Client: The target is the alkaline shock family protein YloU, and the binder is a nanobody. How does the starting design sit on it?

Target sequence: MTDSKHAPERPVPTSVLHDIRYADSVARAARSVPGVVRLQPGVVGLLRQFAAQAWERTTGTQAPDTAGVDVHLTADGHARVDVRIVVDINHQAAEVGAAVHHAATQAITDRPVTARVHIVDIDLEPIPARPPT

Starting nanobody: QVQLVESGGGLVQVGGSLRLSCVVSGSIDDIRSIGWYRQAPGKRREMVADIGFTGLTLYAGSVKGRFTISRDNAKKTSYLQMNNVKPEDTGVYYCRLNSGRLYWGQGTQVTVSS

Structure prediction before any mutation:
């Protein structure tokens, strides 16, 4: 009597793949906003590693870089989005934040979006010196 | 390596026009935004215009309606068209590239004379 000795392969929950796709769309849009130096990740190590591995197993492709973006799908079908950005000192932070908020809400087209933008740092990068002779 | 070379600066009369160019050379694989920044003597450097990969533009309030930023991806070049210039536009204009890392050009002087 042979019995299945393998645990059934558990399918990756659809919500995990949707969250990653949404976060990728938001991250790409946000980091292309003028005045955003970079996205800044929060403290989310273990769950992000799990999600990345699940993505790669399911899709056969490298997980997209979504650091700095968190997406949560609520029971009523909304996408709650948090984006953490570092803003260039040479831009007005409020304008950059508003542009990122707009970009995040436009990056997800198939459900209502509630977005929050967190300006977590101001980058004070100096003008490069002339090259030495 | 990545280098940014500005050109087109110089002397321009009040109300005149000038076009600045910034050529990106070297290997770069993720252009997120490219923009123009200026610094007058004794003042803090300020953003003038910046354009994102998706085409979104931001302008300083003092230049809206007078300056236009654009880019030519085939030539890896950004342009700043400066129309109806004012004495307040005098300063050193720097090109900046964001690819995840920030790169600055050496700057080009614009001087608006009466």
């Amino acid at each position: 009597m042979t019995d299945s000795k393998h645990a059934p392969e558990r399918p990756v929950p659809t919500s995990v793949l949707h969250d990653i796709r949404y976060a990728d769309s938001v991250a790409r849009a946000a980091r292309s906003v003028p005045g955003v130096v970079r996205l800044q990740p929060g403290v989310v190590g273990l769950l992000r590693q799990f999600a990345a591995q699940a993505w790669e197993r399911t899709t056969g492709t490298q997980a997209p870089d979504t650091a700095g973006v968190d997406v949560h799908l609520t029971a009523d079908g909304h996408a709650r989005v948090d984006v953490r950005i570092v803003v260039d000192i040479n831009h007005q932070a409020a304008e950059v934040g508003a542009a990122v908020h707009h970009a995040a809400t436009q990056a997800i087209t198939d459900r209502p979006v509630t977005a929050r933008v967190h300006i977590v740092d101001i980058d004070l990068e100096p003008i490069p010196a002339r090259p030495p002779t | 390596q990545v280098q940014l070379v500005e050109s087109g600066g110089g002397l321009v009369q009040v109300g005149g026009s000038l076009r600045l160019s910034c050529v990106v050379s070297g290997s770069i694989d993720d252009i997120r935004s490219i923009g123009w920044y200026r610094q007058a003597p004794g003042k803090r450097r300020e953003m003038v215009a910046d354009i994102g990969f998706t085409g979104l533009t931001l302008y300083a309030g003092s230049v809206k309606g007078r300056f236009t930023i654009s880019r030519d991806n085939a030539k890896k070049t950004s342009y700043l068209q400066m129309n109806n210039v004012k004495p307040e536009d005098t300063g050193v204009y720097y090109c900046r590239l964001n690819s995840g890392r920030l790169y600055w050009g050496q700057g080009t002087q614009v001087t608006v004379s009466s």

Consultant: Every structure and every effect on binding discussed here is a computational prediction, not a measurement. Residues are numbered sequentially along each chain, without an antibody numbering scheme.

The nanobody's CDR2 covers the target's Pro34 with Asp50, Leu56 and Leu58, and Asp50 also hydrogen-bonds to the target's His91. Framework residues Tyr37 and Met47 meet the target's Asn90 and His91. In CDR3, Arg96 forms a salt bridge with the target's Asp88, Asn98 hydrogen-bonds to the backbone of the target's Val36, and Leu102 rests on the target's Val37 and Glu125. In CDR1, Arg32 lies against the target's Arg31, despite their shared positive charge.

Client: What happens with Ser99 to Ala and Leu102 to Phe, both in CDR3?

Consultant: Predicted affinity rises, and this design becomes the current lead. Position 99 has no steady target contact either way. Phe102 keeps the packing on the target's Val37 and gives up Glu125. A broad aromatic ring may suit that hydrophobic spot, though the paired mutations can't be credited separately.

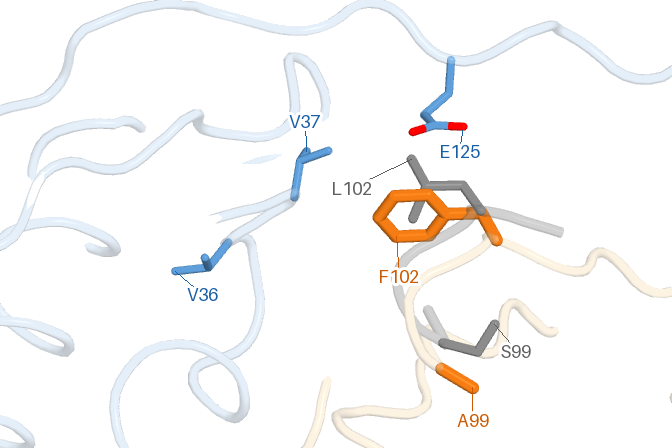
Leu102 to Phe and Ser99 to Ala by the target's Val36, Val37 and Glu125, with old side chains gray, new ones orange and target residues blue. Throughout, dashed lines are the polar contacts of just the one model drawn; a bond that most other predictions lack is treated as absent in the text.

Client: Staying in CDR3, what about Arg96 to Leu?

Consultant: It is predicted to bind far more weakly. The salt bridge to the target's Asp88 disappears, as does the hydrogen bond from the nanobody's Tyr37 to the target's His91. Leu96 packs on the target's Ile127 and the nanobody's Trp104 gains contacts, but these apparently can't replace the charge pair.

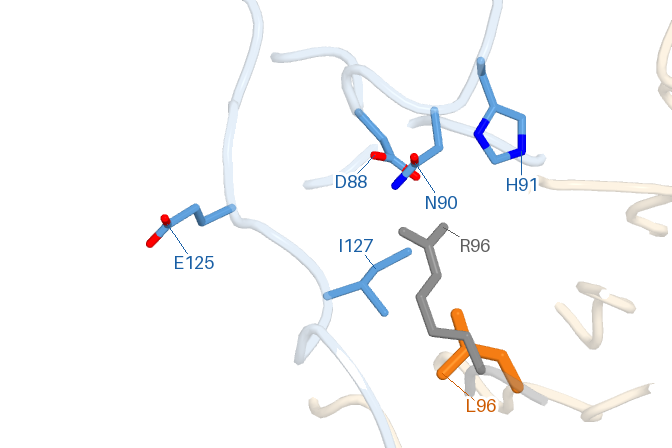
Arg96 to Leu, with the target's Asp88, His91 and Ile127.

Client: Suppose Arg32 goes to Gln and Gly52 to Phe?

Consultant: Computed binding drops sharply, and no reliable pose emerges. Gln would remove the like-charge pairing with the target's Arg31. Gly52, in CDR2, only grazes the target's Ser32 and Pro34, and a ring may not fit there. Either mutation could be responsible.

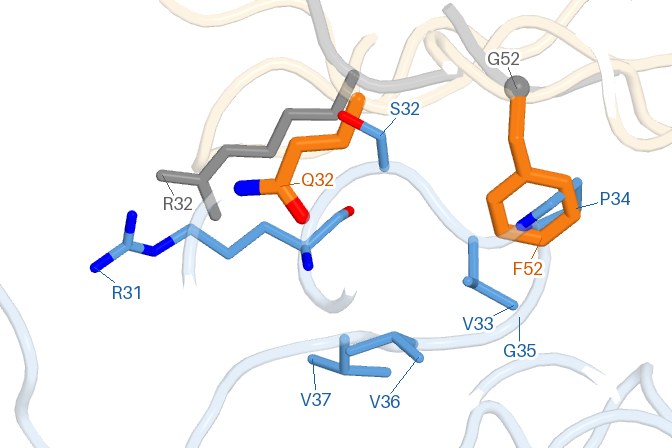
Arg32 to Gln and Gly52 to Phe, laid onto the earlier pose near the target's Arg31, Ser32 and Pro34.

Client: How does Leu58 to Met in CDR2 fare?

Consultant: It is predicted to strengthen binding, and it joins the current lead. Leu touches only the target's Pro34, while Met also reaches Glu95 and Val96 on a target helix. The longer, flexible chain seems to span the two patches, outweighing the loss of the hydrogen bond between the nanobody's Tyr37 and the target's His91.

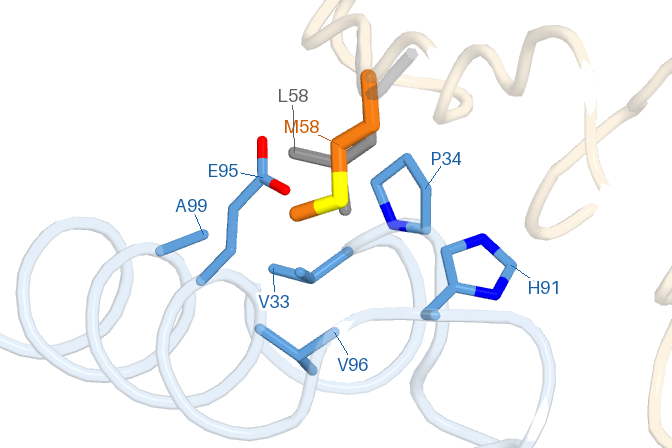
Leu58 to Met, with the target's Pro34, Glu95 and Val96.

Client: And Phe53 to Ile, in the same loop?

Consultant: Predicted affinity is essentially unchanged, so the current lead keeps Phe. Both side chains just brush the target's Ser32, which suggests the ring contributes little.

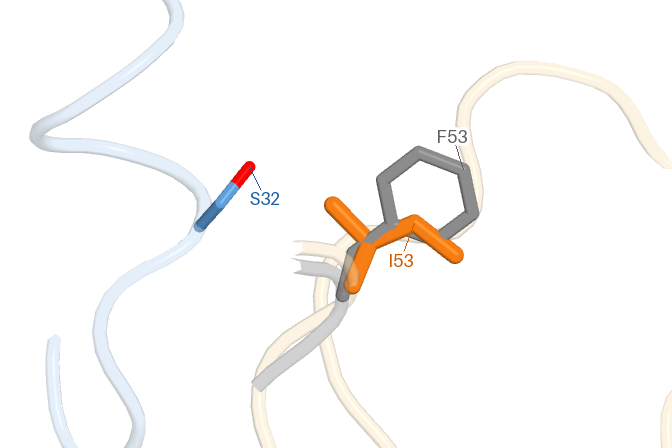
Phe53 to Ile beside the target's Ser32.

Client: What does Arg32 to Leu do by itself?

Consultant: The design is predicted to bind worse. Leu still packs on the target's Arg31, without the like charge, but the pose shifts. The nanobody's Met58 gains contact with the target's His91, while Asn98 loses its hydrogen bond to the target's Val36 backbone. Arg32 may help seat the nanobody despite the apparent repulsion.

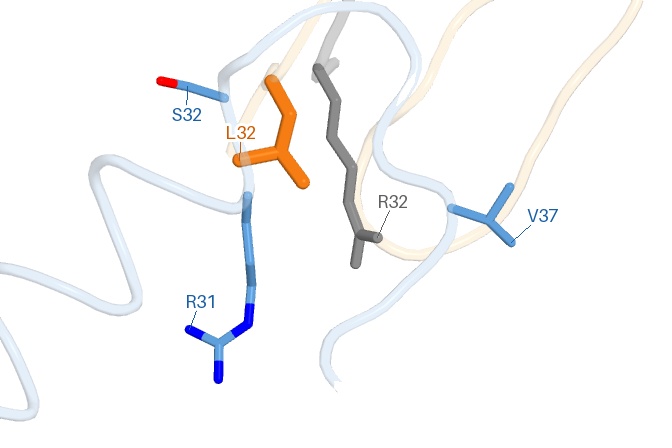
Arg32 to Leu near the target's Arg31 and Ser32.

Client: What about Asp50 to Ala in CDR2?

Consultant: Predicted affinity falls steeply, and the nanobody has no dependable placement. Asp50 both packs on the target's Pro34 and hydrogen-bonds to its His91. Ala's methyl group cannot make that bond, so the design probably loses an anchor between two target loops.

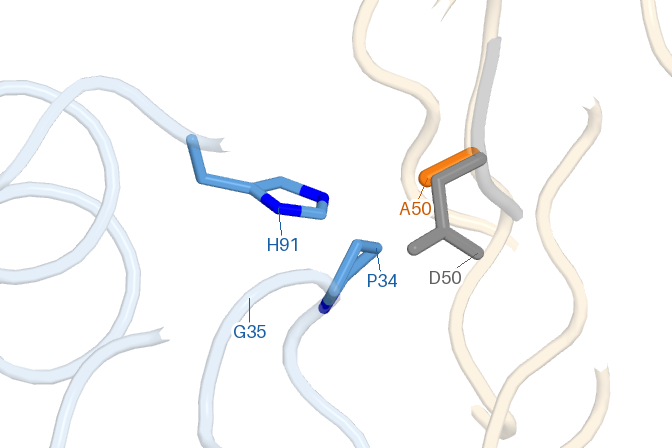
Asp50 to Ala, laid onto the earlier pose by the target's Pro34 and His91.

Client: And Gly52 to Tyr?

Consultant: This is predicted to weaken binding greatly, leaving no trustworthy pose. Gly sits by the target's Ser32 and Pro34 with no side chain at all. Tyr may crowd that surface or disturb a loop shape that depends on glycine.

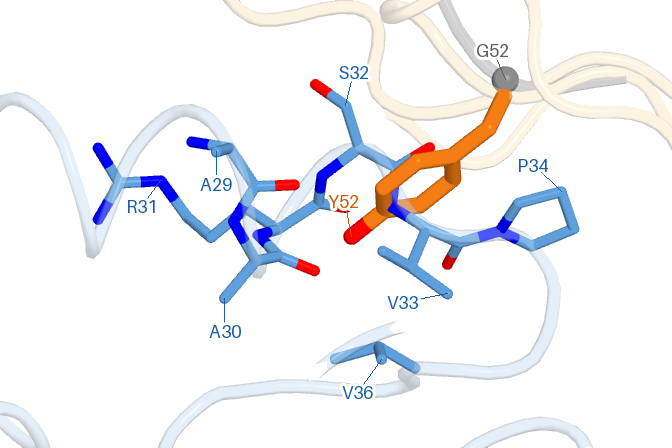
Gly52 to Tyr, laid onto the earlier pose by the target's Ser32, Val33 and Pro34.

Client: How about Ser33 to Thr in CDR1, together with Phe53 to Ile and Leu56 to Val?

Consultant: That design is predicted to bind more tightly, and all three mutations pass into the current lead. Thr33 packs on the target's Pro34, which Ser only skims. Val56 stays on that proline but lets go of the target's Val33, and Ile53 still just brushes its Ser32. Since Ile53 alone makes little difference, a snugger fit around the proline is a plausible cause, though neither Thr33 nor Val56 is isolated.

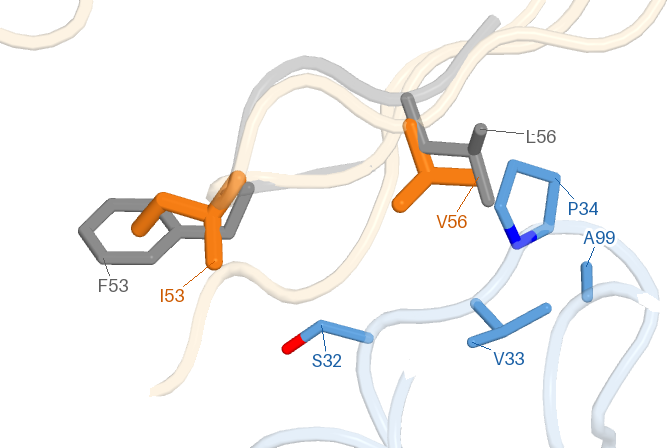
Leu56 to Val and Phe53 to Ile, with the target's Ser32, Val33 and Pro34.

Client: What comes of Asp50 to Ser, Ile53 to Asn and Phe102 to Trp?

Consultant: Computed binding goes down. Ser50 keeps the hydrogen bond to the target's His91 but stops packing on Pro34, while Asn53 gains a bond to the target's Ser32. In the current lead, Phe102 packs on the target's Val37 and Pro126 and makes a backbone hydrogen bond with Ala129; Trp holds none of these. The pose shifts, adding some packing elsewhere but breaking the bond from the nanobody's Asn98 to the target's Val36. The losses seem to outweigh the gains.

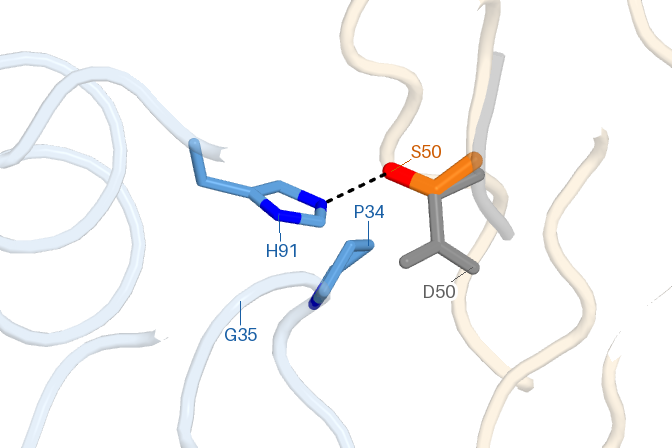
Asp50 to Ser by the target's Pro34, Gly35 and His91.

Client: Take Asp50 to Leu, Ile51 to Trp and Met58 to His, all in CDR2.

Consultant: The design is predicted to bind far worse, with no credible pose. Leu50 cannot hydrogen-bond to the target's His91, Trp51 adds bulk where Ile scarcely meets the target's Pro34, and His58 replaces a flexible chain with a polar ring. Any of these could unseat the loop.

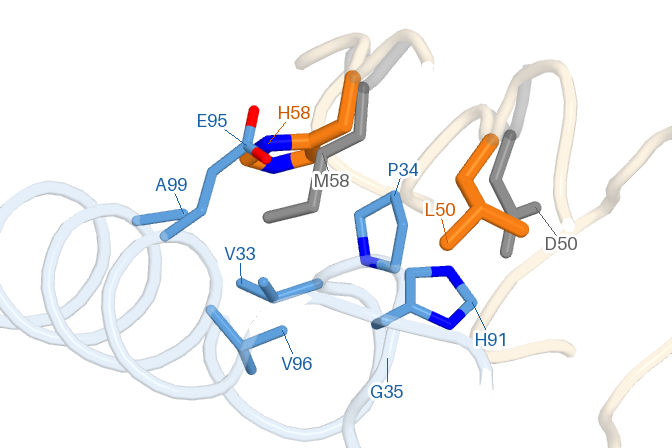
Met58 to His and Asp50 to Leu, laid onto the earlier pose by the target's Pro34, His91, Glu95 and Val96.

Client: And Asp50 to Leu with Tyr59 to Trp?

Consultant: Predicted affinity falls a long way, and the placement is again uncertain. Tyr59, in CDR2, hardly contacts the target's Glu95. Given the Ala50 result, losing the bond to the target's His91 is the likelier cause, although Trp59 may contribute.

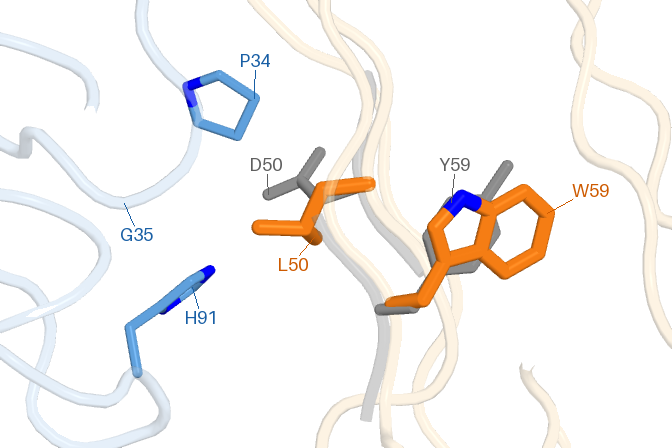
Asp50 to Leu and Tyr59 to Trp, with the target's Pro34 and His91.

Client: What about Arg32 to Glu with Tyr59 to Lys?

Consultant: The pair is predicted to weaken binding. Glu32 packs on the target's Arg31 but forms no salt bridge, and Lys59 finds no steady partner, even with the target's Glu95 close to that position. The pose shifts, bringing the nanobody's Thr33 onto the target's Ser32 and Met58 onto its His91. Opposite charges on paper don't guarantee a pairing.

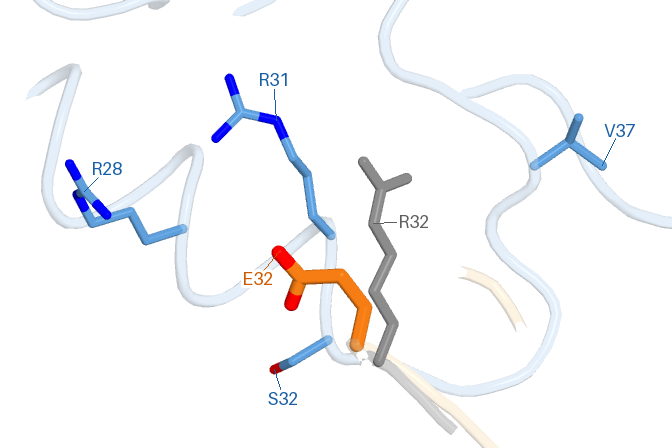
Arg32 to Glu near the target's Arg28 and Arg31.

Client: And at those same positions, Arg32 to Ser and Tyr59 to Gly?

Consultant: Computed binding goes down a great deal. The nanobody's new Ser32 trades packing on the target's Arg31 for a hydrogen bond to its backbone, and Gly59 has no steady contact. The contacts don't fully explain so large a fall; removing Tyr59 might also loosen CDR2.

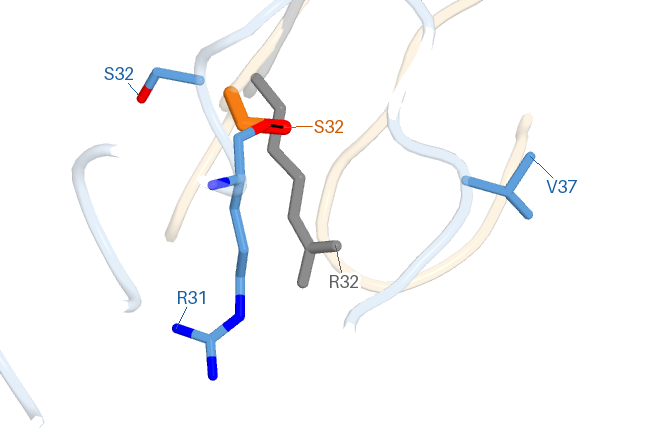
Arg32 to Ser near the target's Arg31 and Ser32.

Client: What happens with Arg32 to Trp, Asp50 to Asn and Tyr103 to Gly?

Consultant: This design is predicted to bind much more weakly, and its pose can't be trusted. The mutations alter three separate contacts, with the target's Arg31, His91 and Ala129, the last of which Tyr103 covers from CDR3. The blame can't be assigned to one.

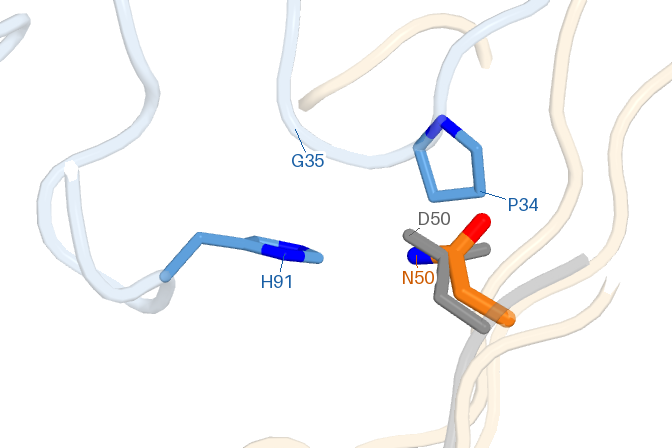
Asp50 to Asn, with the target's Pro34 and His91.

Client: How do Gly52 to Asn, Val56 to Ile and Met58 to Phe fare?

Consultant: Predicted affinity falls heavily. Asn52 gains a hydrogen bond to the target's Ser32 backbone, and Phe58 adds the target's Ala99 to Met's contacts. However, Ile56 barely reaches the target's Pro34, and the nanobody's Asn98 loses its bond to the target's Val36. Three larger side chains may prop the interface out of position.

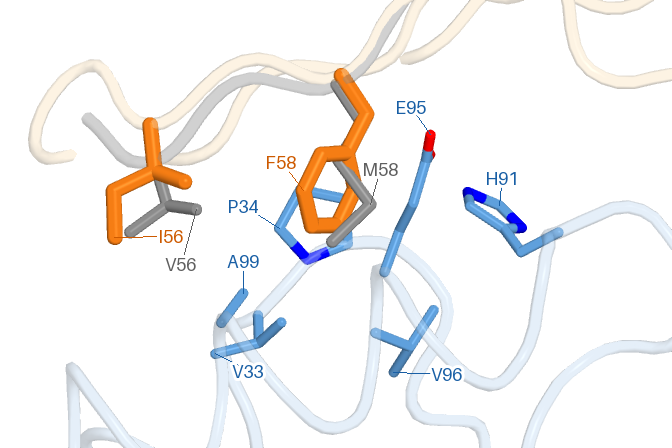
Met58 to Phe and Val56 to Ile by the target's Pro34, Glu95, Val96 and Ala99.

Client: And Asp50 to Asn with Met58 to Leu?

Consultant: It is predicted to bind worse. Asn50 preserves both the packing on the target's Pro34 and the bond to His91, while Leu58 gives up the target's Glu95 and Val96. That fits the earlier advantage of Met over Leu, though losing Asp's charge may matter too.

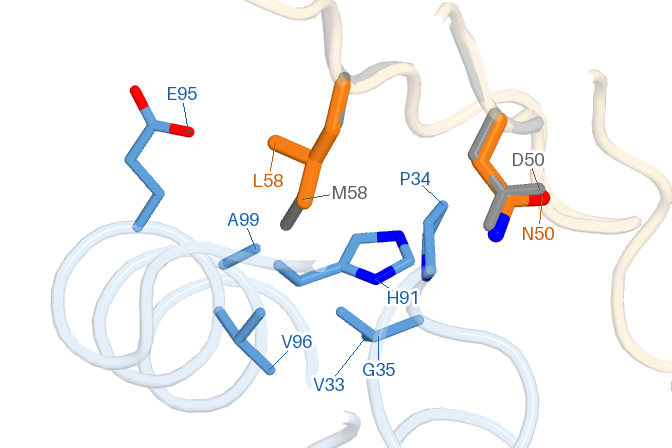
Met58 to Leu and Asp50 to Asn, with the target's Pro34, His91, Glu95 and Val96.

Client: What about Asp50, Arg96 and Phe102 each going to Tyr?

Consultant: Computed binding plunges, with no convincing pose. Tyr96 cannot form the salt bridge to the target's Asp88, Tyr50 may be too bulky between its Pro34 and His91, and Tyr102 adds a hydroxyl near its Val37. The first two positions are already sensitive, so this says little about Tyr102.

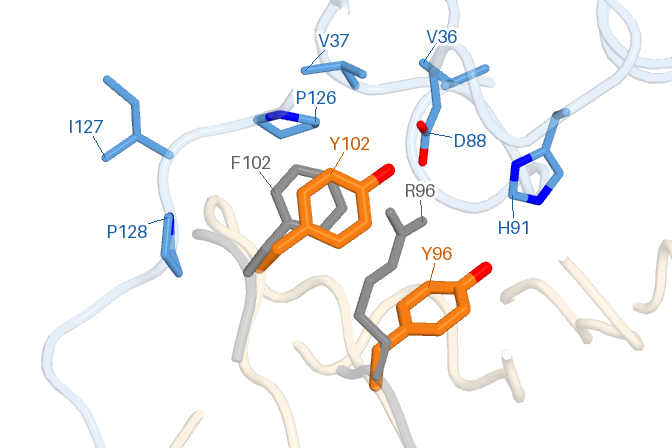
Phe102 to Tyr and Arg96 to Tyr, laid onto the earlier pose by the target's Val37, Asp88 and Pro126.

Client: Which design is best overall?

Consultant: The one carrying Ser33 to Thr, Phe53 to Ile, Leu56 to Val, Leu58 to Met, Ser99 to Ala and Leu102 to Phe. It is predicted to bind far more tightly than the starting design, with a confidently modelled interface.

Final nanobody: QVQLVESGGGLVQVGGSLRLSCVVSGSIDDIRTIGWYRQAPGKRREMVADIGITGVTMYAGSVKGRFTISRDNAKKTSYLQMNNVKPEDTGVYYCRLNAGRFYWGQGTQVTVSS

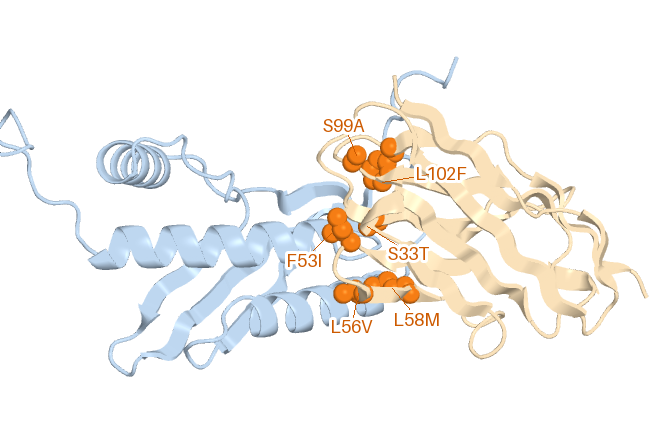
The whole final complex, with the target pale blue, the nanobody pale orange and side chains that differ from the start as orange spheres.

Client: So what does this target want from a binder?

Consultant: The predictions favor two polar anchors: Arg96 against the target's Asp88, and Asp50 against its His91. They favor compact Thr33 and Val56 around the target's Pro34, with flexible Met58 reaching on to Glu95 and Val96. In CDR3, they favor Phe102 on the target's Val37 and Pro126, and a pose that keeps Asn98 bonded to its Val36 backbone. Position 53 accepts either Phe or Ile.

They argue against removing either anchor, giving Gly52 a side chain, or replacing Arg32 merely because it faces another arginine. Extra contacts are no gain in these predictions when they come at the cost of the anchors or the pose.